# Edits to a minibinder against a bacterial DUF86 domain-containing protein

Target sequence: MDRDRAYIFDITEAARLALSYVDDLTLKDFLLDTRCQDAVIRRIEVNGEAARRVSSQTRELHPEIPWAAMIGMRNLMIHDYDDVDMDIVWDTVHRDLPELLALLDPLAPESKG

Starting binder sequence: MEEEEEEEKEEIEMIIREMLEELDELNERFDELGENPDGDPKEKKEIGKQEMKLFFNYLAMRRLARKLQ

Modelled complex:
């Protein structure tokens, strides 16, 4: 079933949106902006939910993609938002999502245009 | 030297893979607790704390691997 391609697109789009929300922000800006924090958290939840739905076959073909990390991050957002450190959210978006997008690019090649 | 850094990078990447395997197990326990109508909220909170701790260490290891590339 080719639903995995749609889920990978959802992962990619959620990651791109989260990055766009923090574009040109500093960590200090992010820590003070609860609306931005909420928007980013929602994108991370969508990202992890889509990762959960990707078939095990596809995940096994691409072990370089941190499927478990995306799913785990979603679980943190759902489980206990009071315990979620916004520094961790910032690190995920700022440091890890660009690498994730680079890893996903071969699976969802939209660069051709 | 370069050889020393390459060996350290490979070791860090192996640690990262092990962290992802452990995280996969925690993800499964989290799902099982959420699907259970009588799921224990204390256990779910404990799993969430374990995931947060592991995720932070995972990010630190990815940062270290990045510096060696």
């Amino acid at each position: 079933m080719d639903r995995d391609r749609a889920y990978i697109f959802d992962i990619t789009e959620a990651a791109r949106l989260a990055l766009s929300y923090v574009d040109d922000l500093t960590l200090k800006d992010f820590l003070l902006d609860t609306r931005c924090q909420d928007a980013v958290i929602r994108r991370i939840e969508v990202n992890g939910e889509a990762a959960r739905r990707v078939s095990s076959q596809t995940r096994e073909l691409h072990p370089e993609i941190p499927w478990a990390a995306m799913i785990g991050m979603r679980n943190l957002m759902i489980h206990d938002y009071d315990d979620v450190d916004m520094d961790i959210v910032w690190d995920t978006v700022h440091r890890d999502l660009p690498e994730l997008l680079a890893l996903l690019d071969p699976l969802a090649p939209e660069s051709k245009g | 030297m370069e050889e020393e850094e390459e060996e350290e990078k490979e070791e860090i990447e192996m640690i990262i893979r092990e962290m992802l395997e452990e995280l996969d197990e925690l993800n499964e326990r989290f799902d099982e607790l959420g699907e259970n109508p009588d799921g224990d909220p204390k256990e779910k909170k404990e799993i969430g704390k374990q995931e947060m701790k592991l995720f932070f260490n995972y990010l630190a290891m990815r940062r270290l691997a990045r510096k060696l590339q």

All structures and binding effects described here were inferred by computation rather than observed.

## L23A + D24E

This pair of edits in binder helix 1 was computed to be unfavorable, and the starting design remained the current lead. L23 had rested against target A68 and A69, whereas the shorter alanine reached only A68. E24 grazed target A68, which D24 had contacted more fully. Reduced coverage of this nonpolar patch may explain the result.

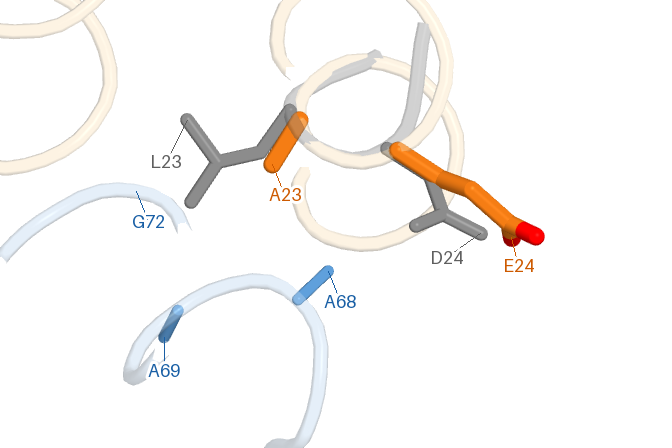
L23A + D24E near target A68, A69 and G72, with old side chains in gray, new ones in orange and target residues in blue. Dashes in these pictures mark polar contacts in a single prediction; the discussion ignores those that don't recur across predictions.

## F30Y + R66W

The design was computed to be unfavorable and was dropped. In helix 1, Y30 lost the packing of F30 against target N75, I78 and H79. In helix 2, uncharged W66 lay against target D91 and R95, giving up the arginine's salt bridges to D96 and E99 and its hydrogen bond to the R95 backbone. Binder N27 also lost its bond to target G72.

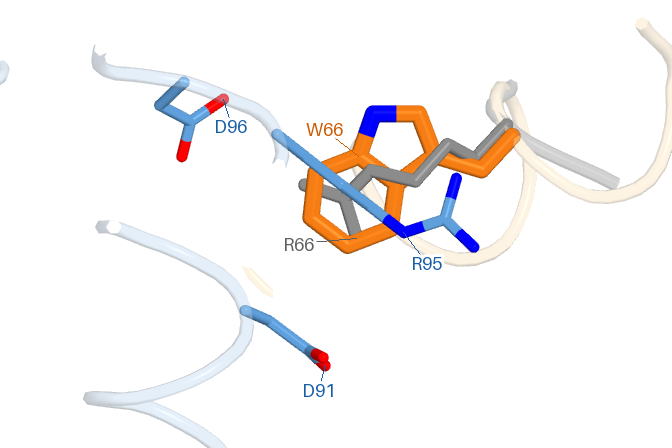
R66W near target D91, R95 and D96, with the old binder superposed on the new pose.

## L20F + K44Y

Together, these edits were computed to be unfavorable and were discarded. L20 in helix 1 had contacted target A69, and K44 in helix 2 had made a backbone hydrogen bond with target H79. The new design could not be placed reliably, so its contacts offered no explanation.

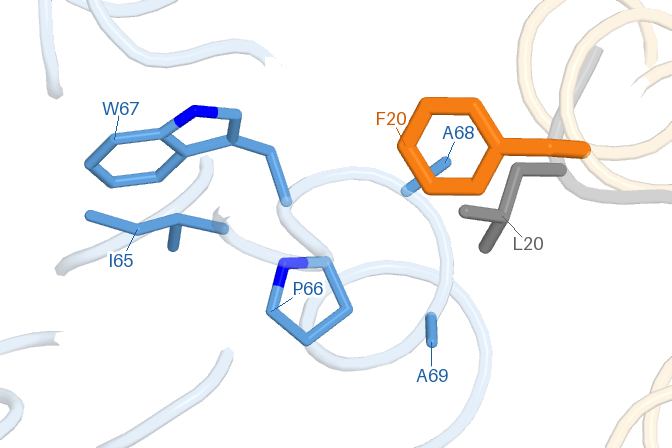
L20F beside target I65, P66, W67, A68 and A69.

## M52F + R63D

These helix 2 edits were computed to be neutral and were not kept. F52 retained the methionine's contact with target L76 but not I88. R63 had paired with target D91 while close to the like-charged R95, and D63 paired with R95 instead, suggesting that either charge could find a partner here.

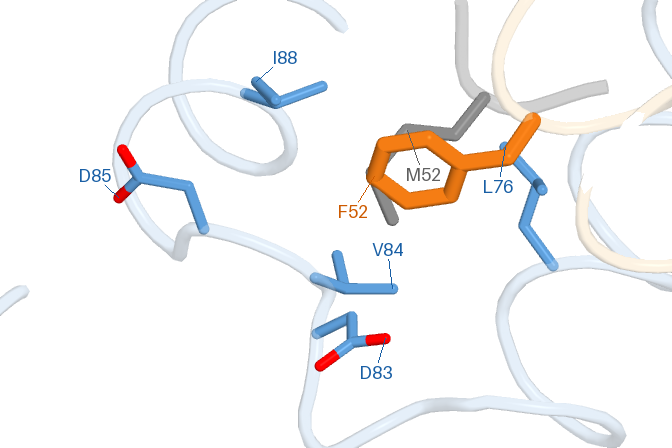
M52F near target L76, D83, V84, D85 and I88.

## K45S + E51S

Placing two serines in helix 2 was computed to make little difference, and the current lead stood. K45 had contacted target H79, including through a backbone hydrogen bond, while E51 had only brushed target G72, N75 and L76. Neither serine engaged the target consistently, so the original contacts probably contributed little.

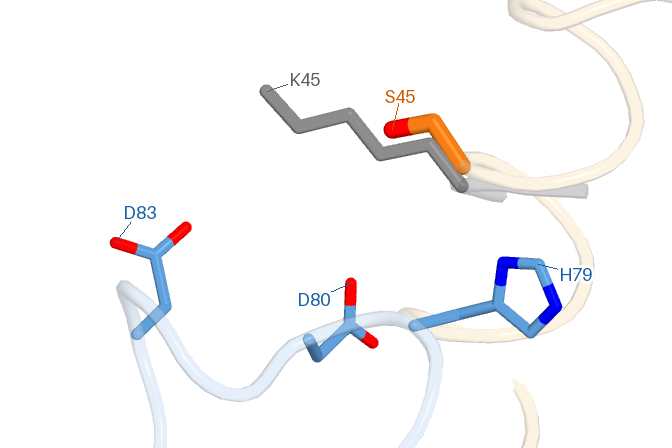
K45S near target H79, D80 and D83.

## F56Y + R62K

This helix 2 pair was computed to be favorable and became the current lead. Y56 preserved the ring's contact with target I88 and added a hydrogen bond to the backbone of loop residue D85. K62 kept the salt bridge to target E99 but not D96. Tyrosine plausibly suited a spot where nonpolar surface met exposed backbone, although neither edit was tested alone.

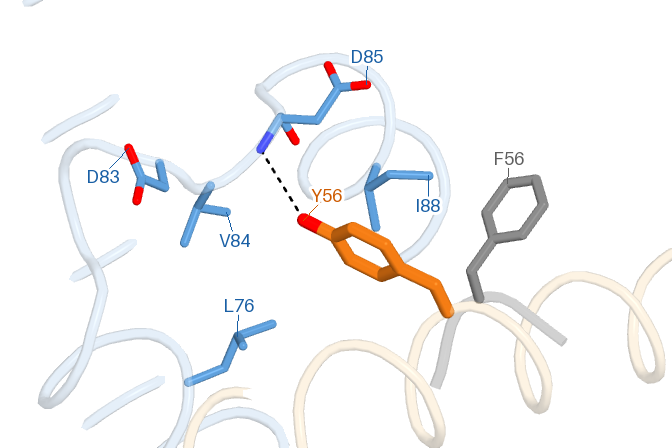
F56Y near target L76, D83, V84, D85 and I88.

## F30L + Y58I

The combination was computed to be strongly unfavorable and was rejected. L30 touched target N75 but no longer H79, and I58 in helix 2 lost the tyrosine's contact with target A69. Binder L20 also left A69, and binder Y56 lost its bond to target D85. The smaller side chains may have been unable to span the gaps the rings had filled.

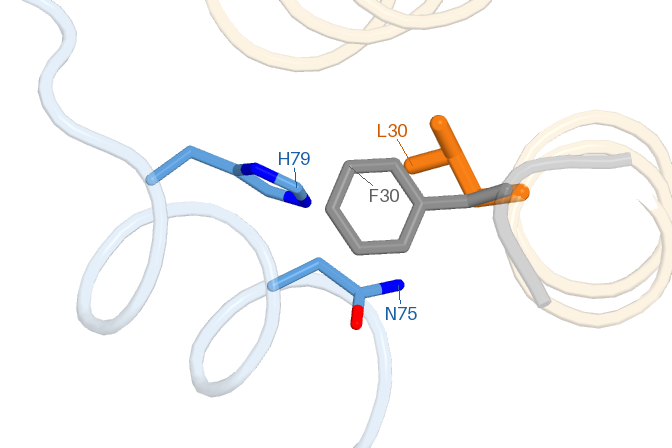
F30L beside target N75 and H79.

## L20Y + R63F

These edits were computed to be unfavorable and were not adopted. Y20 extended the leucine's contact with target A69 to P66 and A68, and hydrogen-bonded to the W67 and A68 backbone. F63 replaced the salt bridge to target D91 with simple packing, while binder K62 and R66 both lost target E99. The lost charge pairing may have outweighed the gains in helix 1.

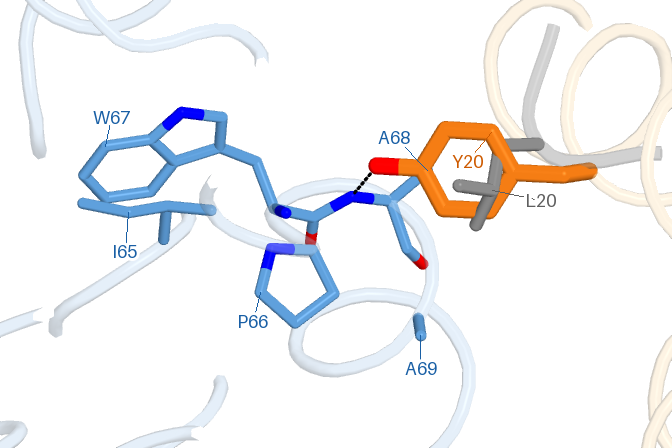
L20Y beside target I65, P66, W67, A68 and A69.

## F55H + L59N

This helix 2 design was computed to be unfavorable, leaving the current lead in place. H55 kept the phenylalanine's contacts with target M73 and L76 but lost A69. N59, like L59, only skimmed the surface around target I88 and D96, and binder Y56 lost its bond to target D85. Polar side chains were probably a poor match for the largely hydrophobic surface around M73, L76 and I88.

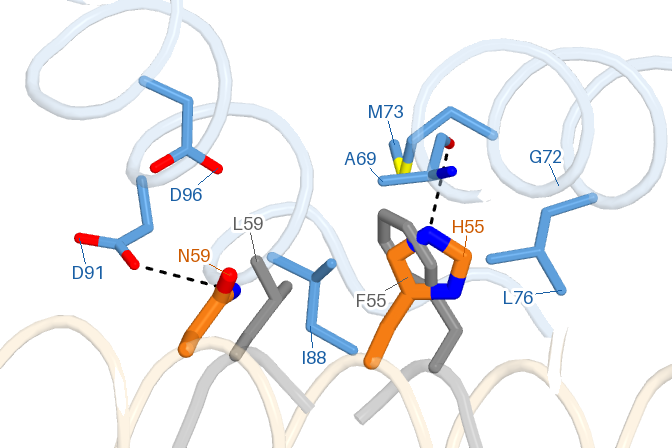
F55H + L59N near target A69, G72, M73, L76, I88, D91 and D96.

## E51T + M52K

The pair was computed to be favorable and joined F56Y + R62K in the current lead. T51 traded the glutamate's hydrogen bond with target N75 for close contact with G72 and L76. K52 lay against target L76 as methionine had, while adding a salt bridge and a backbone hydrogen bond with target D83. Lysine's hydrocarbon stem and charged tip appeared to suit this border with the acidic loop, though the edits were not separated.

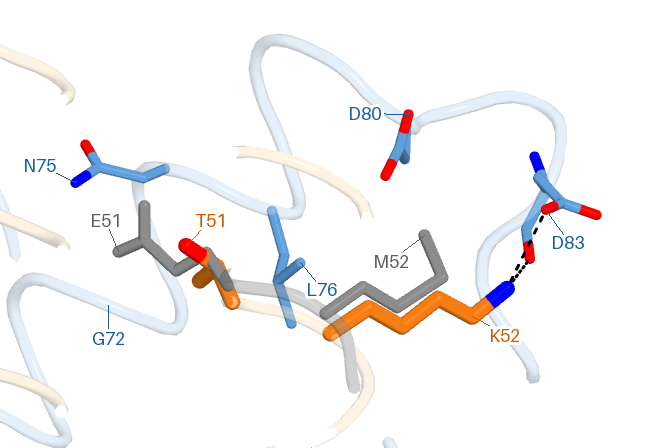
E51T + M52K near target G72, N75, L76, D80 and D83.

## F30Y + R66H

The computed effect was neutral, and the edits were set aside. Y30 kept target N75 but lost H79. H66 gave up the arginine's interactions with target R95, D96 and E99, while binder R63 gained a salt bridge to D96, perhaps in compensation. Neither Y30 nor the loss of R66 was therefore always costly.

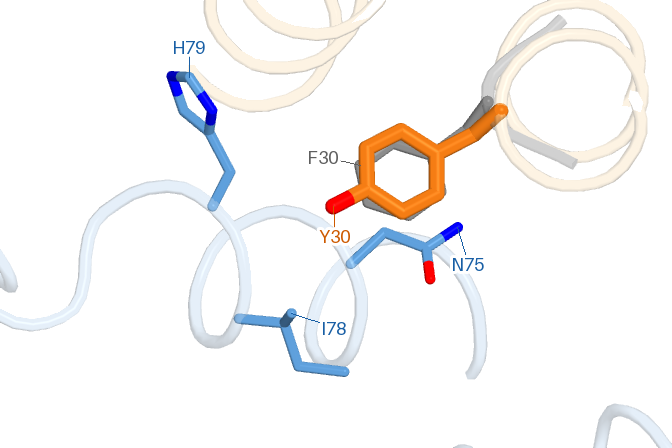
F30Y near target N75, I78 and H79.

## L20Y + E35K

These helix 1 edits were computed to be neutral and were not retained. Y20 again hydrogen-bonded to the backbone of target W67 and A68, keeping P66 but exchanging contact with A69 for A68. Binder position 35 stayed clear of the target. Losses nearby and farther away, including the bridge from binder K62 to target E99, may have offset the new bonds.

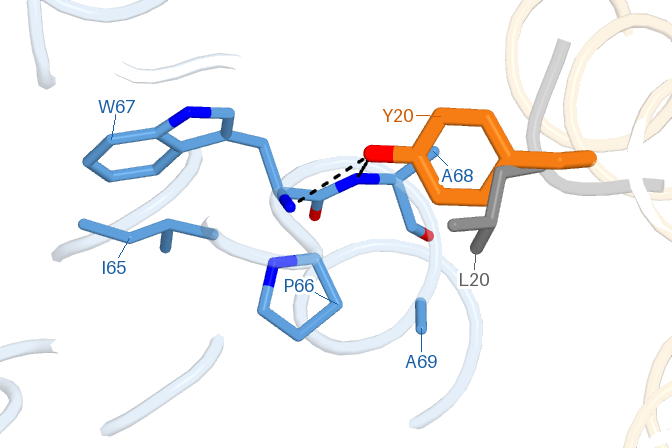
L20Y beside target I65, P66, W67, A68 and A69.

## L20F + F30W

Enlarging both helix 1 residues was computed to be strongly unfavorable, and the design was dropped. F20 kept target P66 but lost A69, W30 contacted target N75 and H79 as F30 had, and binder D24 left target A68. These modest differences did not explain the size of the penalty.

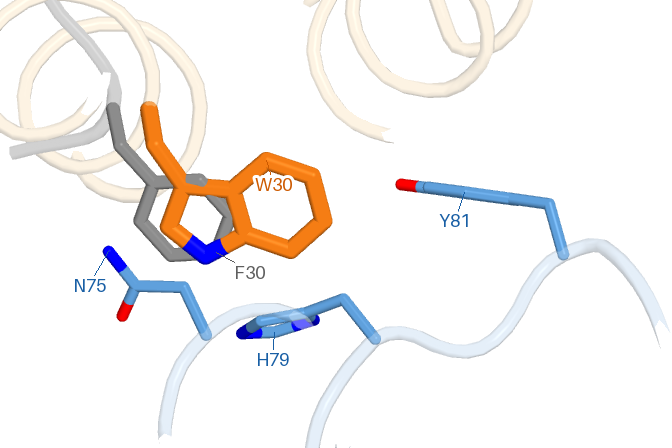
F30W near target N75, H79 and Y81.

## D31E + Y58R

This design was computed to be strongly unfavorable and was discarded. E31 in helix 1 preserved the aspartate's salt bridge to target R52. Y58 had rested on target A69, but R58 made only glancing contact with P66, A69 and D96. Replacing a ring with a flexible, charged chain over a nonpolar spot was the likelier cause.

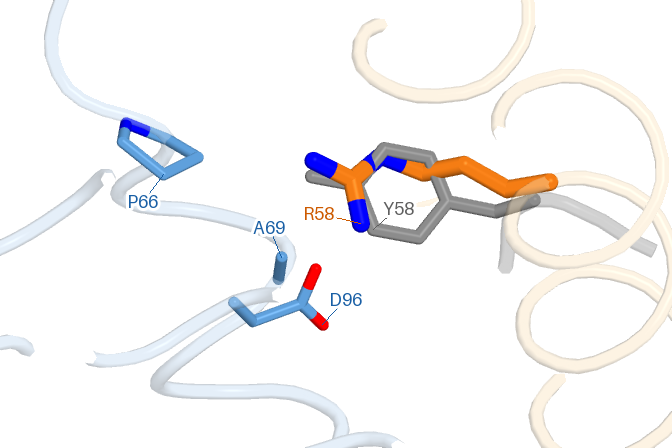
Y58R near target P66, A69 and D96.

## K62R + R66K

Exchanging these basic residues in helix 2 was computed to be neutral, so the current lead was unchanged. R62, like K62, paired with target D96 and E99. K66 kept E99 but lost the arginine's contacts with R95 and D96, while binder R63 gained D96. This acidic patch seemed to accept several arrangements of positive charge.

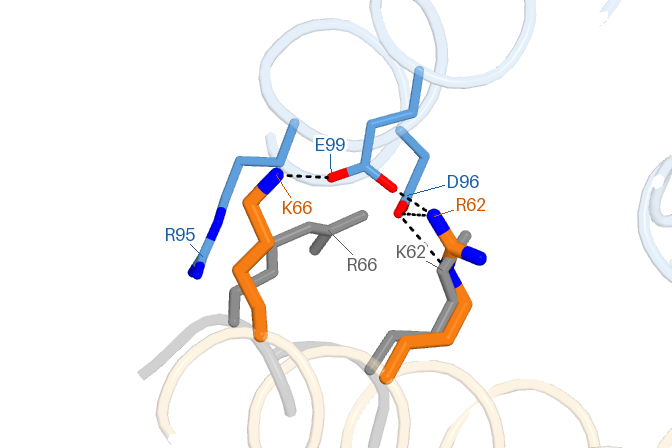
K62R + R66K near target R95, D96 and E99.

## N27D + R63E

The two acidic edits were computed to be strongly unfavorable and were rejected. In helix 1, D27 kept target I71 and N75 and gained a salt bridge to target R52, but lost the hydrogen bond to the A68 backbone. Unlike asparagine, charged aspartate cannot donate to a backbone carbonyl. E63 switched from target D91 to R95, and binder K62 lost target D96. Because D63 had been tolerated earlier, N27D was the stronger suspect, though it was not isolated.

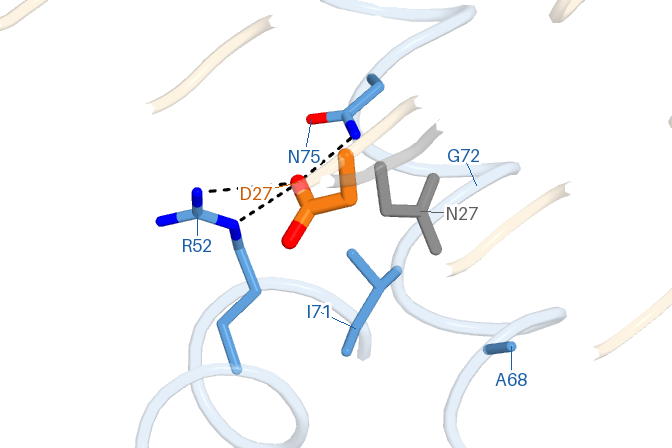
N27D near target R52, A68, I71, G72 and N75.

## D31E + E35N

These edits were computed to be neutral and were not carried forward. E31 again maintained the salt bridge to target R52, and N35, like E35, had no lasting partner. Tolerance of D31E here supported Y58R as the source of the earlier penalty.

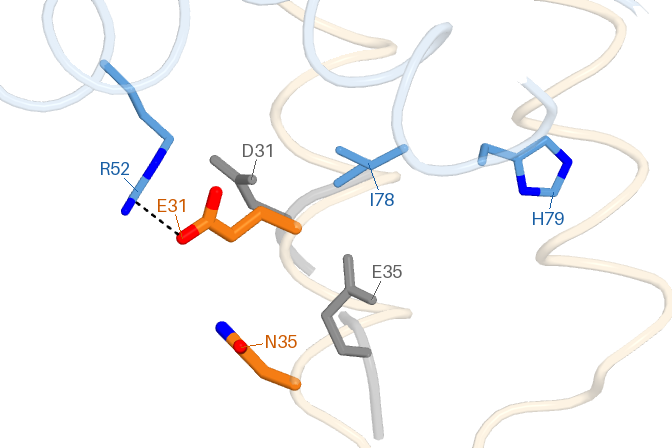
D31E + E35N near target R52, I78 and H79.

## K45E + F55V

This helix 2 pair was computed to be favorable and entered the current lead. K45 had no stable contact in the preceding lead, whereas E45 hydrogen-bonded to target H79. V55 kept target M73 and L76 and exchanged A69 for G72. Binder F30 shifted from target H79 to I78, and binder Y56 gained target L76. A compact nonpolar residue may have let the helices settle closer, but either edit could have supplied the gain.

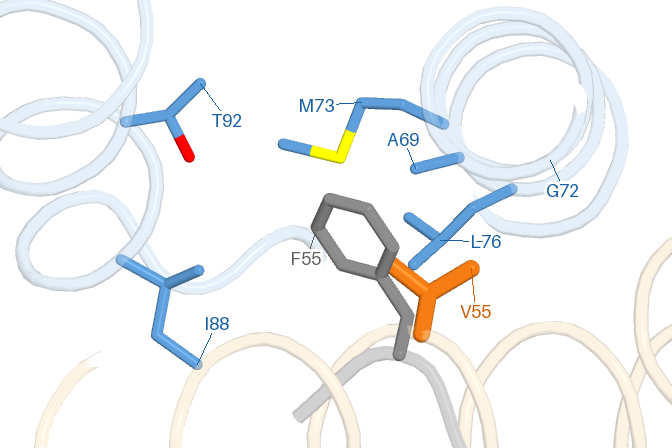
F55V near target A69, G72, M73, L76, I88 and T92.

## G39A + K44M

The design was computed to be neutral and was not kept. Position 39, in the binder's loop, stayed away from the target, and M44 only grazed target H79, as K44 had. Both positions appeared peripheral.

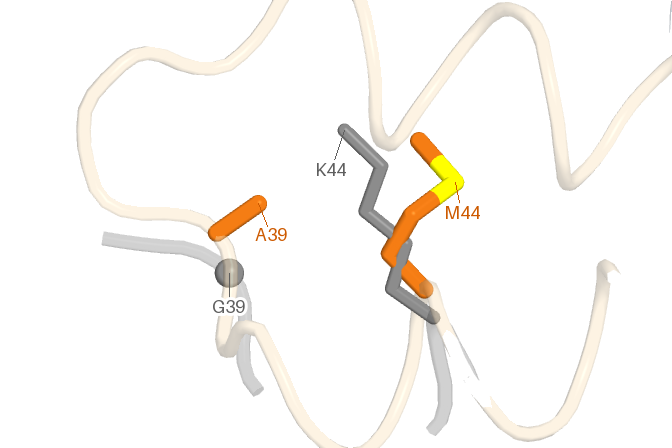
G39A + K44M, with no target residue near enough to be drawn.

## The final design and what the target favors

The best design carried K45E + E51T + M52K + F55V + Y56 and K62 from the earlier F56Y + R62K pair. It was computed to be strongly favorable relative to the start, with a confidently predicted interface.

Final binder sequence: MEEEEEEEKEEIEMIIREMLEELDELNERFDELGENPDGDPKEKEEIGKQTKKLVYNYLAMKRLARKLQ

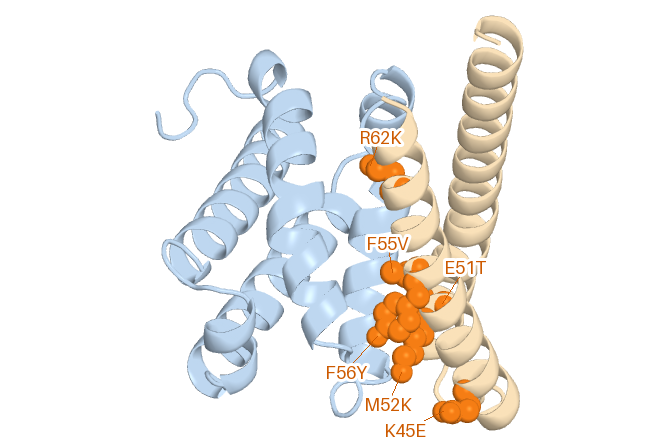
The final complex, with the target in pale blue, the binder in pale orange and side chains that differ from the start as orange spheres.

With every edit tested in a pair, single-position preferences remained inferences. Along binder helix 1, the predictions favored leucines at 20 and 23 over target A68 and A69, an asparagine at 27 bonding to target N75 and the A68 backbone, phenylalanine at 30 against target N75 and I78, and an acid at 31 facing target R52.

In helix 2, they favored compact T51 and V55 over target G72, M73 and L76, and the Y58 ring over target A69. Binder K52 and Y56 combined nonpolar packing with polar bonds to the target's D80–D85 loop, while binder E45 reached target H79. Basic residues at binder positions 62, 63 and 66 complemented target D91, D96 and E99, with some freedom in their arrangement.

The predictions argued against replacing Y58 with isoleucine or arginine, putting phenylalanine at 20, leucine or tryptophan at 30 or aspartate at 27, making 55 and 59 polar together, and placing large hydrophobic rings at 63 or 66. Added hydrogen bonds or salt bridges did not by themselves ensure better predicted binding.